Side-chain swaps in a minibinder against YtxJ

The target was the bacillithiol system redox-active protein YtxJ from Acidobacteriota, or possibly one domain of it.

Target sequence: MPTAFHILSTTDELDRALARSSQRPVVIFKHSPTCGISAQAFESITEWLNGEVPNADFYVVPVQASRAISTQLAQKFGIRHESPQALVVDDGQVVWHGSHYRATATSIAAALDTLATATSARESASR

Starting binder: SFYIRKEFGRLMQKIYNIFEALFIKKGISLDELDKLFKEGDDEMEKLLEEYEKKGESKKEFLKFAKKIIALVIKLVTKLFKIALKNQ

Here is the predicted structure of the unmutated complex.
Amino acid sequence: MPTAFHILSTTDELDRALARSSQRPVVIFKHSPTCGISAQAFESITEWLNGEVPNADFYVVPVQASRAISTQLAQKFGIRHESPQALVVDDGQVVWHGSHYRATATSIAAALDTLATATSARESASR
Amino acid sequence: SFYIRKEFGRLMQKIYNIFEALFIKKGISLDELDKLFKEGDDEMEKLLEEYEKKGESKKEFLKFAKKIIALVIKLVTKLFKIALKNQ
Repeated sequence: MPTAFHILSTTDELDRALARSSQRPVVIFKHSPTCGISAQAFESITEWLNGEVPNADFYVVPVQASRAISTQLAQKFGIRHESPQALVVDDGQVVWHGSHYRATATSIAAALDTLATATSARESASR
Repeated sequence: SFYIRKEFGRLMQKIYNIFEALFIKKGISLDELDKLFKEGDDEMEKLLEEYEKKGESKKEFLKFAKKIIALVIKLVTKLFKIALKNQ
């Protein structure tokens, strides 16, 4: 079975993932494995990633095991920690985030589409 | 059990999607929607933990299910009242 998410375990791994967002959007999903909302959201996003492969790298933070990562994300971006919570990162900046019932495949896909459209428009105008 | 938590999450997500769309269409802030859903989730976790502590018998499951149905009805009733205020 293909791994849909890369697991973030350390703040060094987080820093490297955020750095890679200059090349390709990074999606971070903060997951609470014992929470029903988080579990159904994670399953739904995983099913989406198994079907369509969006142009983004996906990371999961298991929040109980990796509290340092959640703390660093909240401090760096000024976004209150919640779980489940999804963040879309472009060039080191969070361009969208959603929590609880808004942390969904539909919302993430829409955010990635908006980002892709903005990038294409900028490139076309530059020509 | 974990299965119950996940199935409840699926139900709540379906309800959330309906009312999110309605609130956006009516121009109503999602803050109250998010607040009510958080309260519902917290109550669900409390009810489920009580059910799990009592050994998860069929009799205790039926009591739990009735309380969950009442919780969902109360939530939906509150959401409709907000939507009908004509904001």

The starting design was an 87-residue helical minibinder that met the target with its first two helices. Its Phe2, Lys6 and Arg10 lay along a target helix carrying Ala39, Gln40 and Glu43, with both basic side chains forming salt bridges to Glu43. Binder residues Met12, Gln13, Tyr16, Phe37 and Asp41 gathered around Tyr101 on a target loop. Gln13 spanned the two patches, hydrogen bonding to Gln40 and to the backbone of Tyr101.

All structures and binding outcomes here were computed, not measured. Each candidate was made by swapping residues in the incumbent, the best design up to then, and was compared with it.

1. Following the swaps Lys6 to Leu and Lys38 to Leu, the binder was predicted to hold the target more tightly. On the first helix, position 6 gave up its salt bridge to the target's Glu43, kept Ala39 and added Gln40. On the second, Leu38 rested against the target's His100, where lysine had found no stable partner. Nonpolar packing may have outweighed the lost charge pair, though neither swap was tested alone. Both were carried forward.

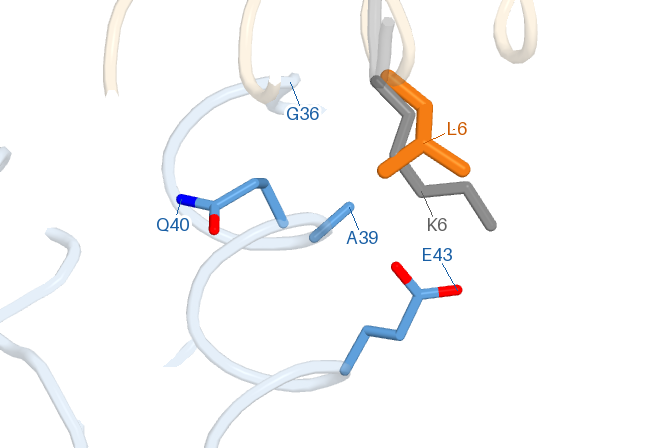
Lys6 to Leu near target Gly36, Ala39, Gln40 and Glu43, with the old side chain gray, the new one orange and target residues blue. Throughout, dashed lines are the polar contacts of just the one model drawn; a bond that most other predictions lack is treated as absent in the text.

2. Gly9 to Thr with Phe80 to Tyr was computed to be unfavorable for binding. Gly9 had only grazed the target's Gly36, Gln40 and Tyr101, whereas threonine pressed on these and Ile37. Meanwhile the binder's Leu6 lost target Ala39, and its Gln13 lost the hydrogen bond to Gln40. Position 80, on the third helix, had no lasting target contact either way, so crowding at position 9 seemed the likelier cause.

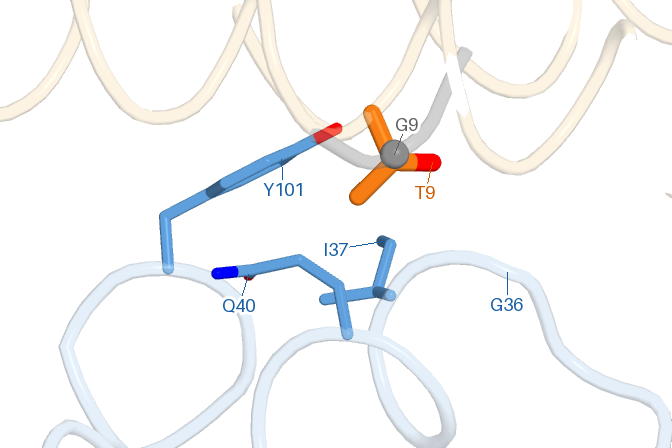
Gly9 to Thr near target Gly36, Ile37, Gln40 and Tyr101.

3. In this binder, Met12 to Ile sharply reduced predicted binding. Both side chains lay against the target's Tyr101, so the contacts did not explain the drop. Flexible methionine may have fitted the ring better than isoleucine, which branches close to the backbone.

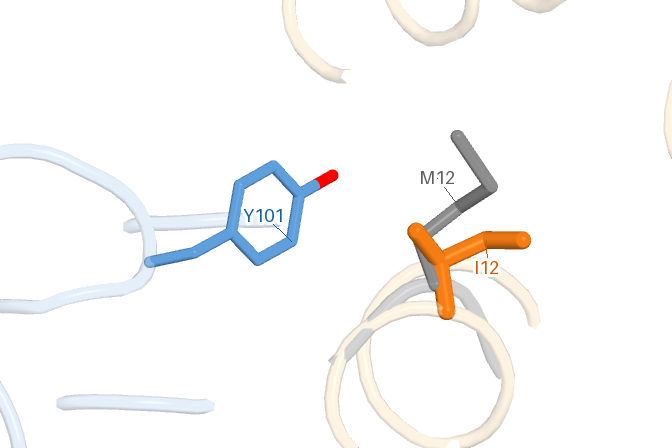
Met12 to Ile beside target Tyr101.

4. In terms of predicted binding, Phe2 to Leu with Gly9 to Ala improved on the incumbent. Position 2 shifted from the target's Ala39 to Thr34, and Ala9 settled onto target Gly36. A methyl group plausibly suited this close approach, and alanine generally stabilizes a helix better than glycine, but the credit could not be divided. The binder's Gln13 again lost its hydrogen bond to target Gln40, suggesting that this bond was dispensable. Both swaps were kept.

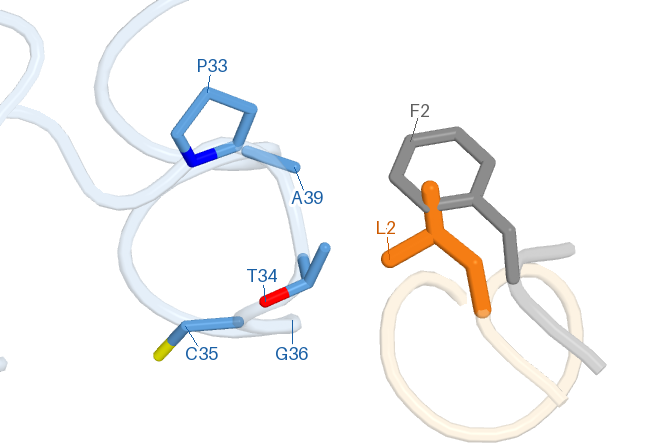
Phe2 to Leu near target Pro33, Thr34, Cys35, Gly36 and Ala39.

5. Given Glu32 to Ile and Ile73 to Thr, the candidate was expected to bind about as well as the incumbent. These positions, on the second and third helices, made no consistent contact with the target before or after. Neither swap was retained.

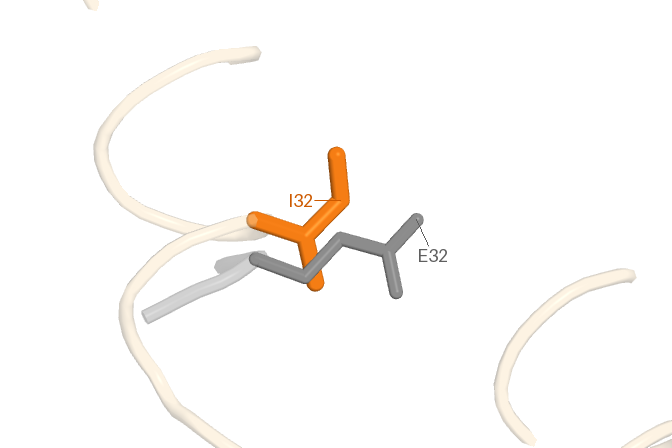
Glu32 to Ile, with no target residue close enough to be drawn.

6. After Tyr16 was swapped to Leu, the binder was predicted to bind far less tightly. Tyrosine had lain against the target's Tyr101 and Arg102, while leucine reached only Tyr101. A broad aromatic ring can pack against both another ring and an arginine, and a smaller aliphatic group was apparently a poor substitute.

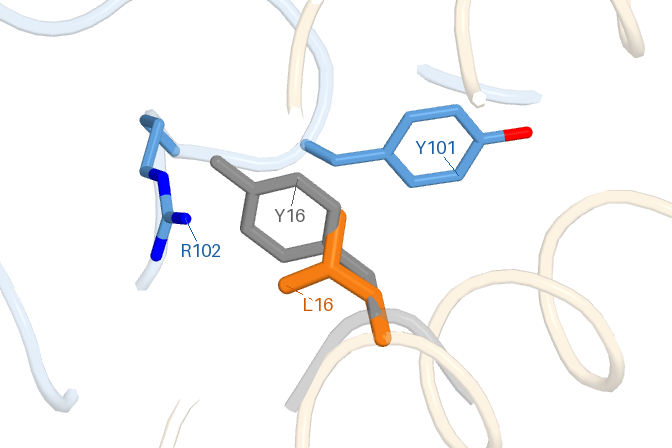
Tyr16 to Leu beside target Tyr101 and Arg102.

7. Tyr16 to Lys was strongly unfavorable for modelled binding. The candidate could not be placed reliably on the target, so its contacts were unknown. Lysine might have been repelled by the target's Arg102, but since neutral leucine also fared badly, loss of the ring was the simpler explanation.

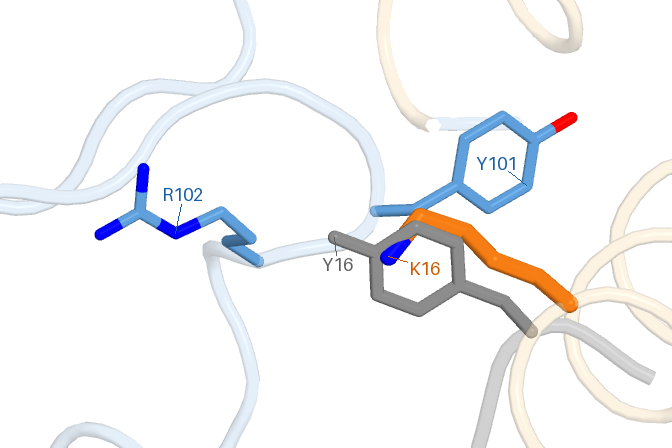
Tyr16 to Lys beside target Tyr101 and Arg102.

8. Leu6 to Thr with Gln13 to Ile greatly reduced predicted binding, and no trustworthy bound arrangement emerged. Leu6 had covered the target's Ala39 and Gln40, and Gln13 had touched Gln40 and Tyr101 while hydrogen bonding to the Tyr101 backbone. Threonine offered less nonpolar surface, and an isoleucine side chain cannot hydrogen bond. Either swap, or both, could have been responsible.

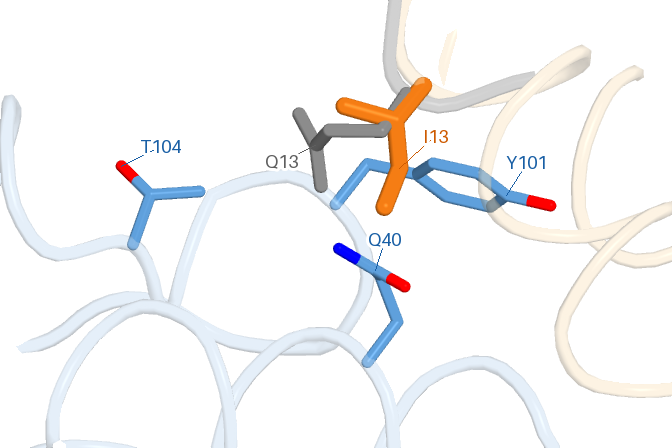
Gln13 to Ile near target Gln40, Tyr101 and Thr104.

9. For expected binding, Met12 to Ala with Phe37 to Asn was a large step backward. Both original side chains had enclosed the target's Tyr101, one from each contacting helix. Their smaller replacements probably stripped away much of that hydrophobic cradle, although the complex was too uncertain to confirm this.

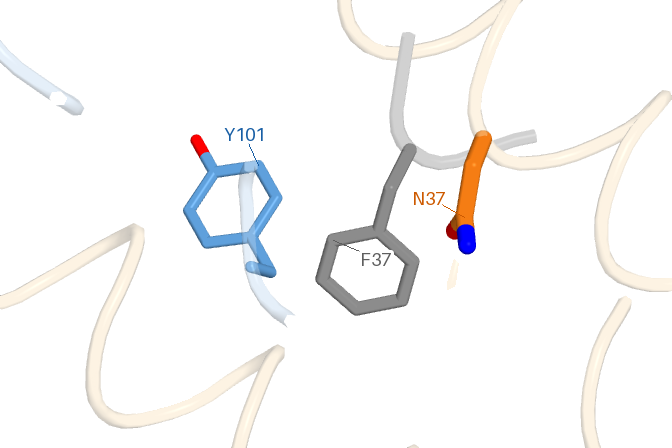
Phe37 to Asn beside target Tyr101, with the candidate laid onto the earlier design's pose.

10. With Leu2 to Val and Asp41 to Ser, the candidate was expected to fall short of the incumbent. The shorter valine no longer held the target's Thr34. On the second helix, Ser41 hydrogen bonded to target Tyr101 but lacked the aspartate's contact with Ile37. The new bond apparently did not repay the lost packing.

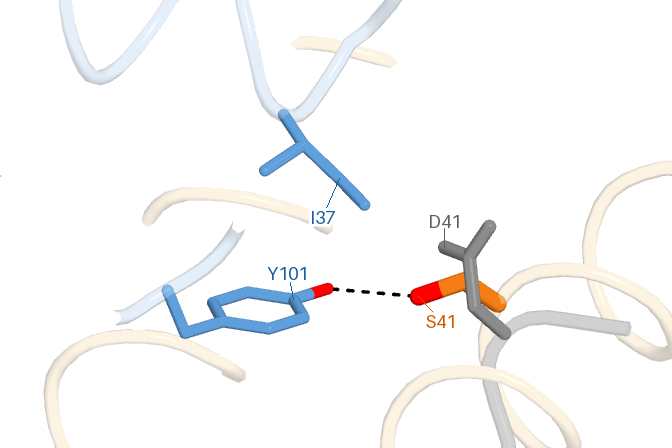
Asp41 to Ser near target Ile37 and Tyr101.

11. Following Gln13 to Leu, the binder was predicted to grip the target far more weakly, and its placement became uncertain. Leucine is close to glutamine in size but lacks the amide that had bonded to the backbone of target Tyr101. This single swap suggested that filling the space was not enough.

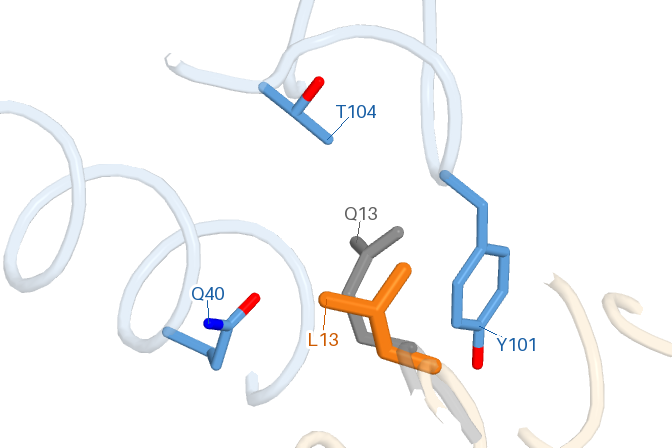
Gln13 to Leu near target Gln40, Tyr101 and Thr104.

12. Glu7 to Gln had essentially no effect on computed binding. Although it sat on the first helix next to the contacting Leu6, neither side chain engaged the target steadily, so removing the charge probably mattered little. The incumbent stayed.

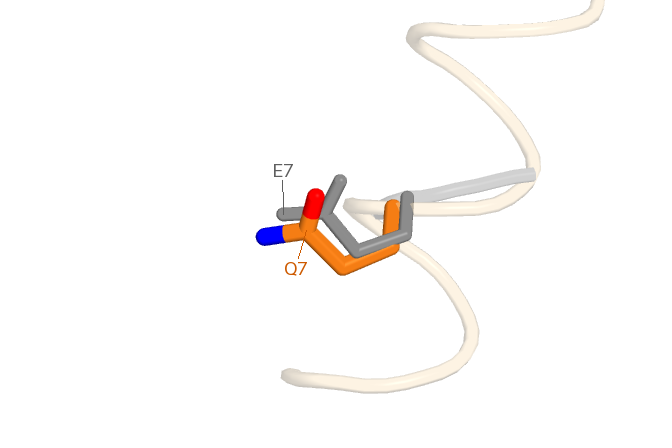
Glu7 to Gln, with no target residue close enough to be drawn.

13. In this binder, Leu2 to Phe with Ala9 to Arg cut predicted binding severely. Phe2 spread from the target's Thr34 onto Cys35, Gly36 and Ala39. Arg9 left Gly36 for target Ile37, Gln40 and Tyr101, and hydrogen bonded to the His100 backbone. Yet the binder's Leu6 came off target Ala39, and its Asp41 came off Ile37. The added bulk may have disturbed the seating of both helices, so more contacts did not mean a better fit.

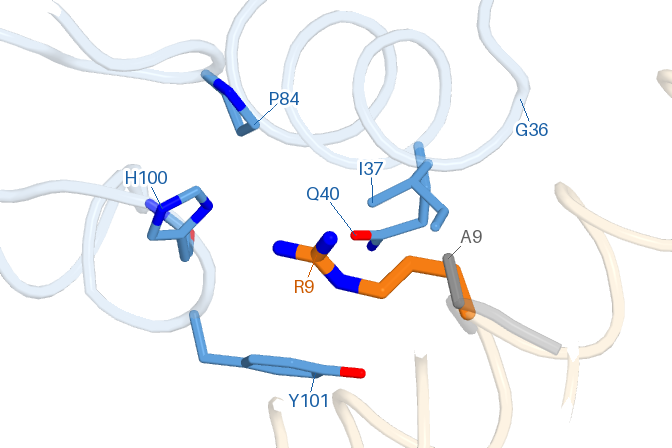
Ala9 to Arg near target Gly36, Ile37, Gln40, Pro84, His100 and Tyr101.

14. In terms of modelled binding, Ala21 to Pro was an improvement. Neither residue had a stable target contact, but the binder's Asp34 now packed against and hydrogen bonded to the target's His100, while also approaching the like-charged Glu82. Proline tends to bend helices, so it may have reshaped the later part of the first helix and repositioned the second. The swap was carried forward.

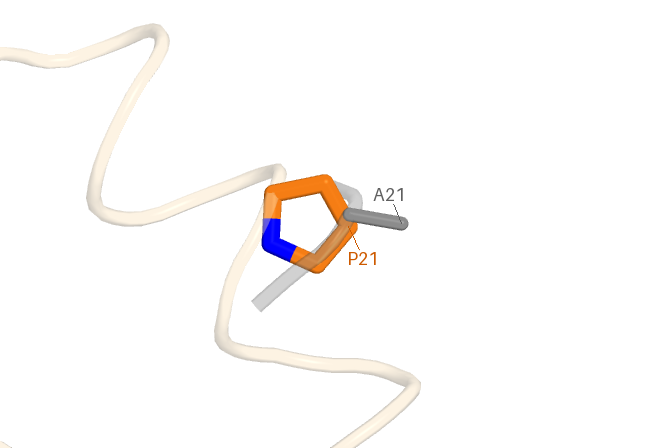
Ala21 to Pro, with no target residue close enough to be drawn.

15. Given Phe37 to Trp, the candidate was expected to bind less well than the incumbent. The larger ring still met the target's Tyr101, but the binder's Asp34 left target His100 and Glu82 for a salt bridge with Arg102. Tryptophan may have nudged the second helix out of its preferred position.

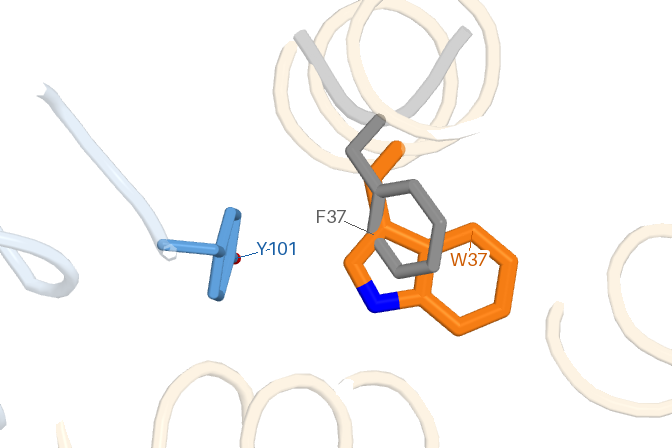
Phe37 to Trp beside target Tyr101.

16. After Glu20 to Pro and Phe37 to Tyr, the binder was predicted to bind far less tightly, with no dependable docked structure. Glu20 had formed a salt bridge with the target's Arg102. Proline removed that charge and, next to Pro21, may have distorted the first helix. Tyrosine added a hydroxyl to the ring that had rested on target Tyr101. The two effects could not be separated.

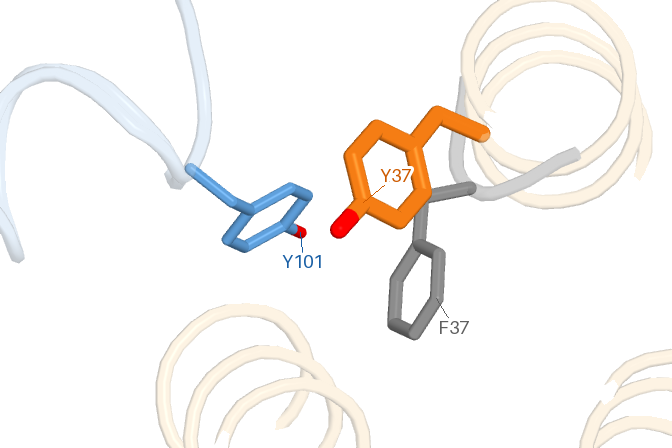
Phe37 to Tyr beside target Tyr101, with the candidate laid onto the earlier design's pose.

17. Gln13 to Arg was highly unfavorable for predicted binding. Arginine kept the packing on the target's Gln40 and Tyr101 and the backbone hydrogen bond, and even added a bond to Gln40. However, the binder's Ala9 and Arg10 both lost Gln40, and its Asp34 moved away from target Glu82. Together with the leucine result, this suggested that the site needed glutamine's size as well as its polarity.

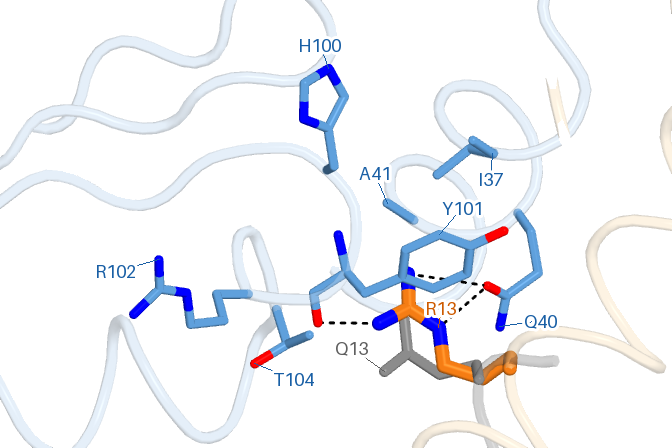
Gln13 to Arg near target Ile37, Gln40, Ala41, His100, Tyr101, Arg102 and Thr104.

18. Ala9 to Phe with Gln13 to Leu greatly weakened computed binding and left the binding mode unresolved. Ala9 had fitted against the target's Gly36 and Gln40, where a ring would probably be cramped. Because Leu13 alone had already caused a large drop, the phenylalanine's share could not be judged.

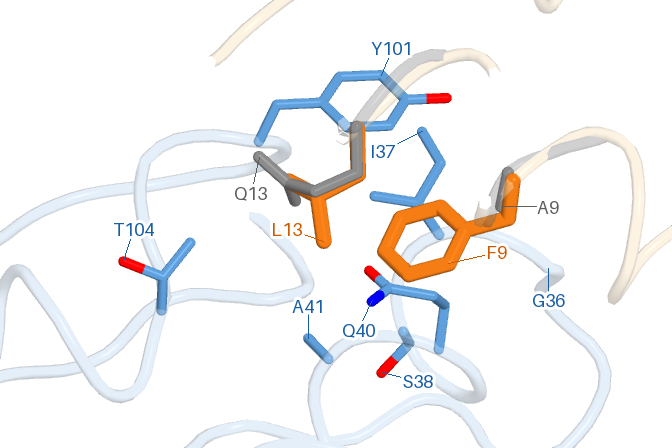
Ala9 to Phe and Gln13 to Leu near target Gly36, Ile37, Ser38, Gln40, Ala41, Tyr101 and Thr104, with the candidate laid onto the earlier design's pose.

19. For predicted binding, Leu2 to Ile with Gln13 to Val was a major step back from the incumbent. Ile2 kept the target's Thr34, but Val13 retained only packing on Tyr101, losing Gln40 and the backbone hydrogen bond. The binder's Arg10 also left Gln40, while its Asp34 lost the bond to target His100 and joined binder Asp31 in pairing with Arg102. The earlier results at position 13 made valine the likelier cause.

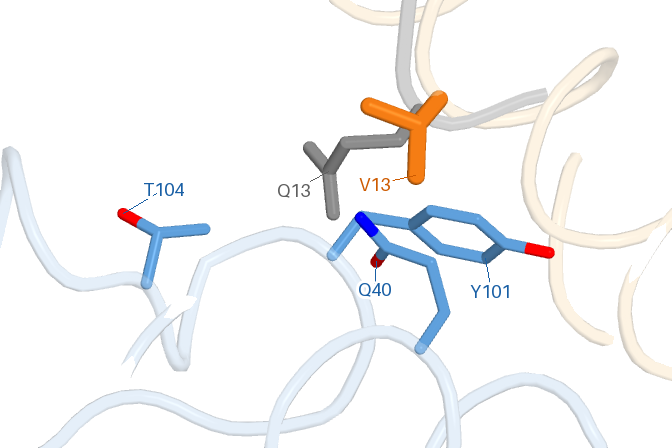
Gln13 to Val near target Gln40, Tyr101 and Thr104.

The best design overall was candidate 14, which carried Phe2 to Leu, Lys6 to Leu, Gly9 to Ala, Ala21 to Pro and Lys38 to Leu. It was predicted to bind far better than the starting design, with a confidently modelled interface.

Final binder: SLYIRLEFARLMQKIYNIFEPLFIKKGISLDELDKLFLEGDDEMEKLLEEYEKKGESKKEFLKFAKKIIALVIKLVTKLFKIALKNQ

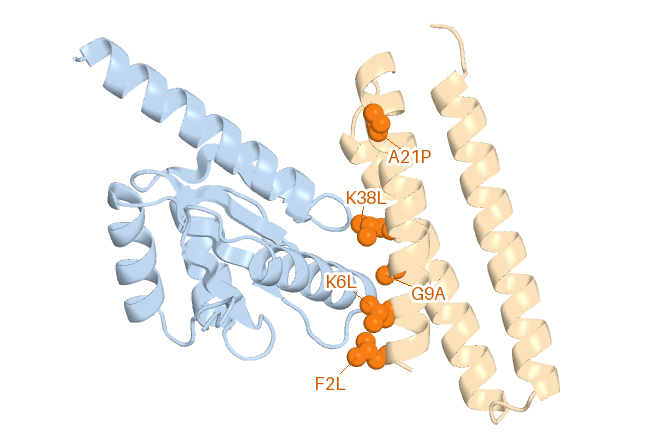
The whole final complex, with the target pale blue, the binder pale orange and side chains that differ from the start as orange spheres.

Above all, the predictions favored a close fit around the target's Tyr101: flexible methionine at binder position 12, tyrosine at 16, phenylalanine at 37, and glutamine at 13 to bond with the backbone. Along the target's Thr34 to Glu43 stretch, they favored leucines at binder positions 2 and 6 and a small alanine at 9, although these arrived in paired swaps. The binder's Arg10 kept its salt bridge to target Glu43.

Around the rim, the favored design placed its Leu38 and Asp34 on the target's His100, apparently helped by Pro21. Its Glu20 and Leu30 met target Arg102, and its Asp41 met Ile37 and Tyr101. The predictions argued against replacing Gln13, removing the ring at 16, branching at 12, enlarging the ring at 37 and, less certainly, adding bulk at 9, even where such swaps created new contacts.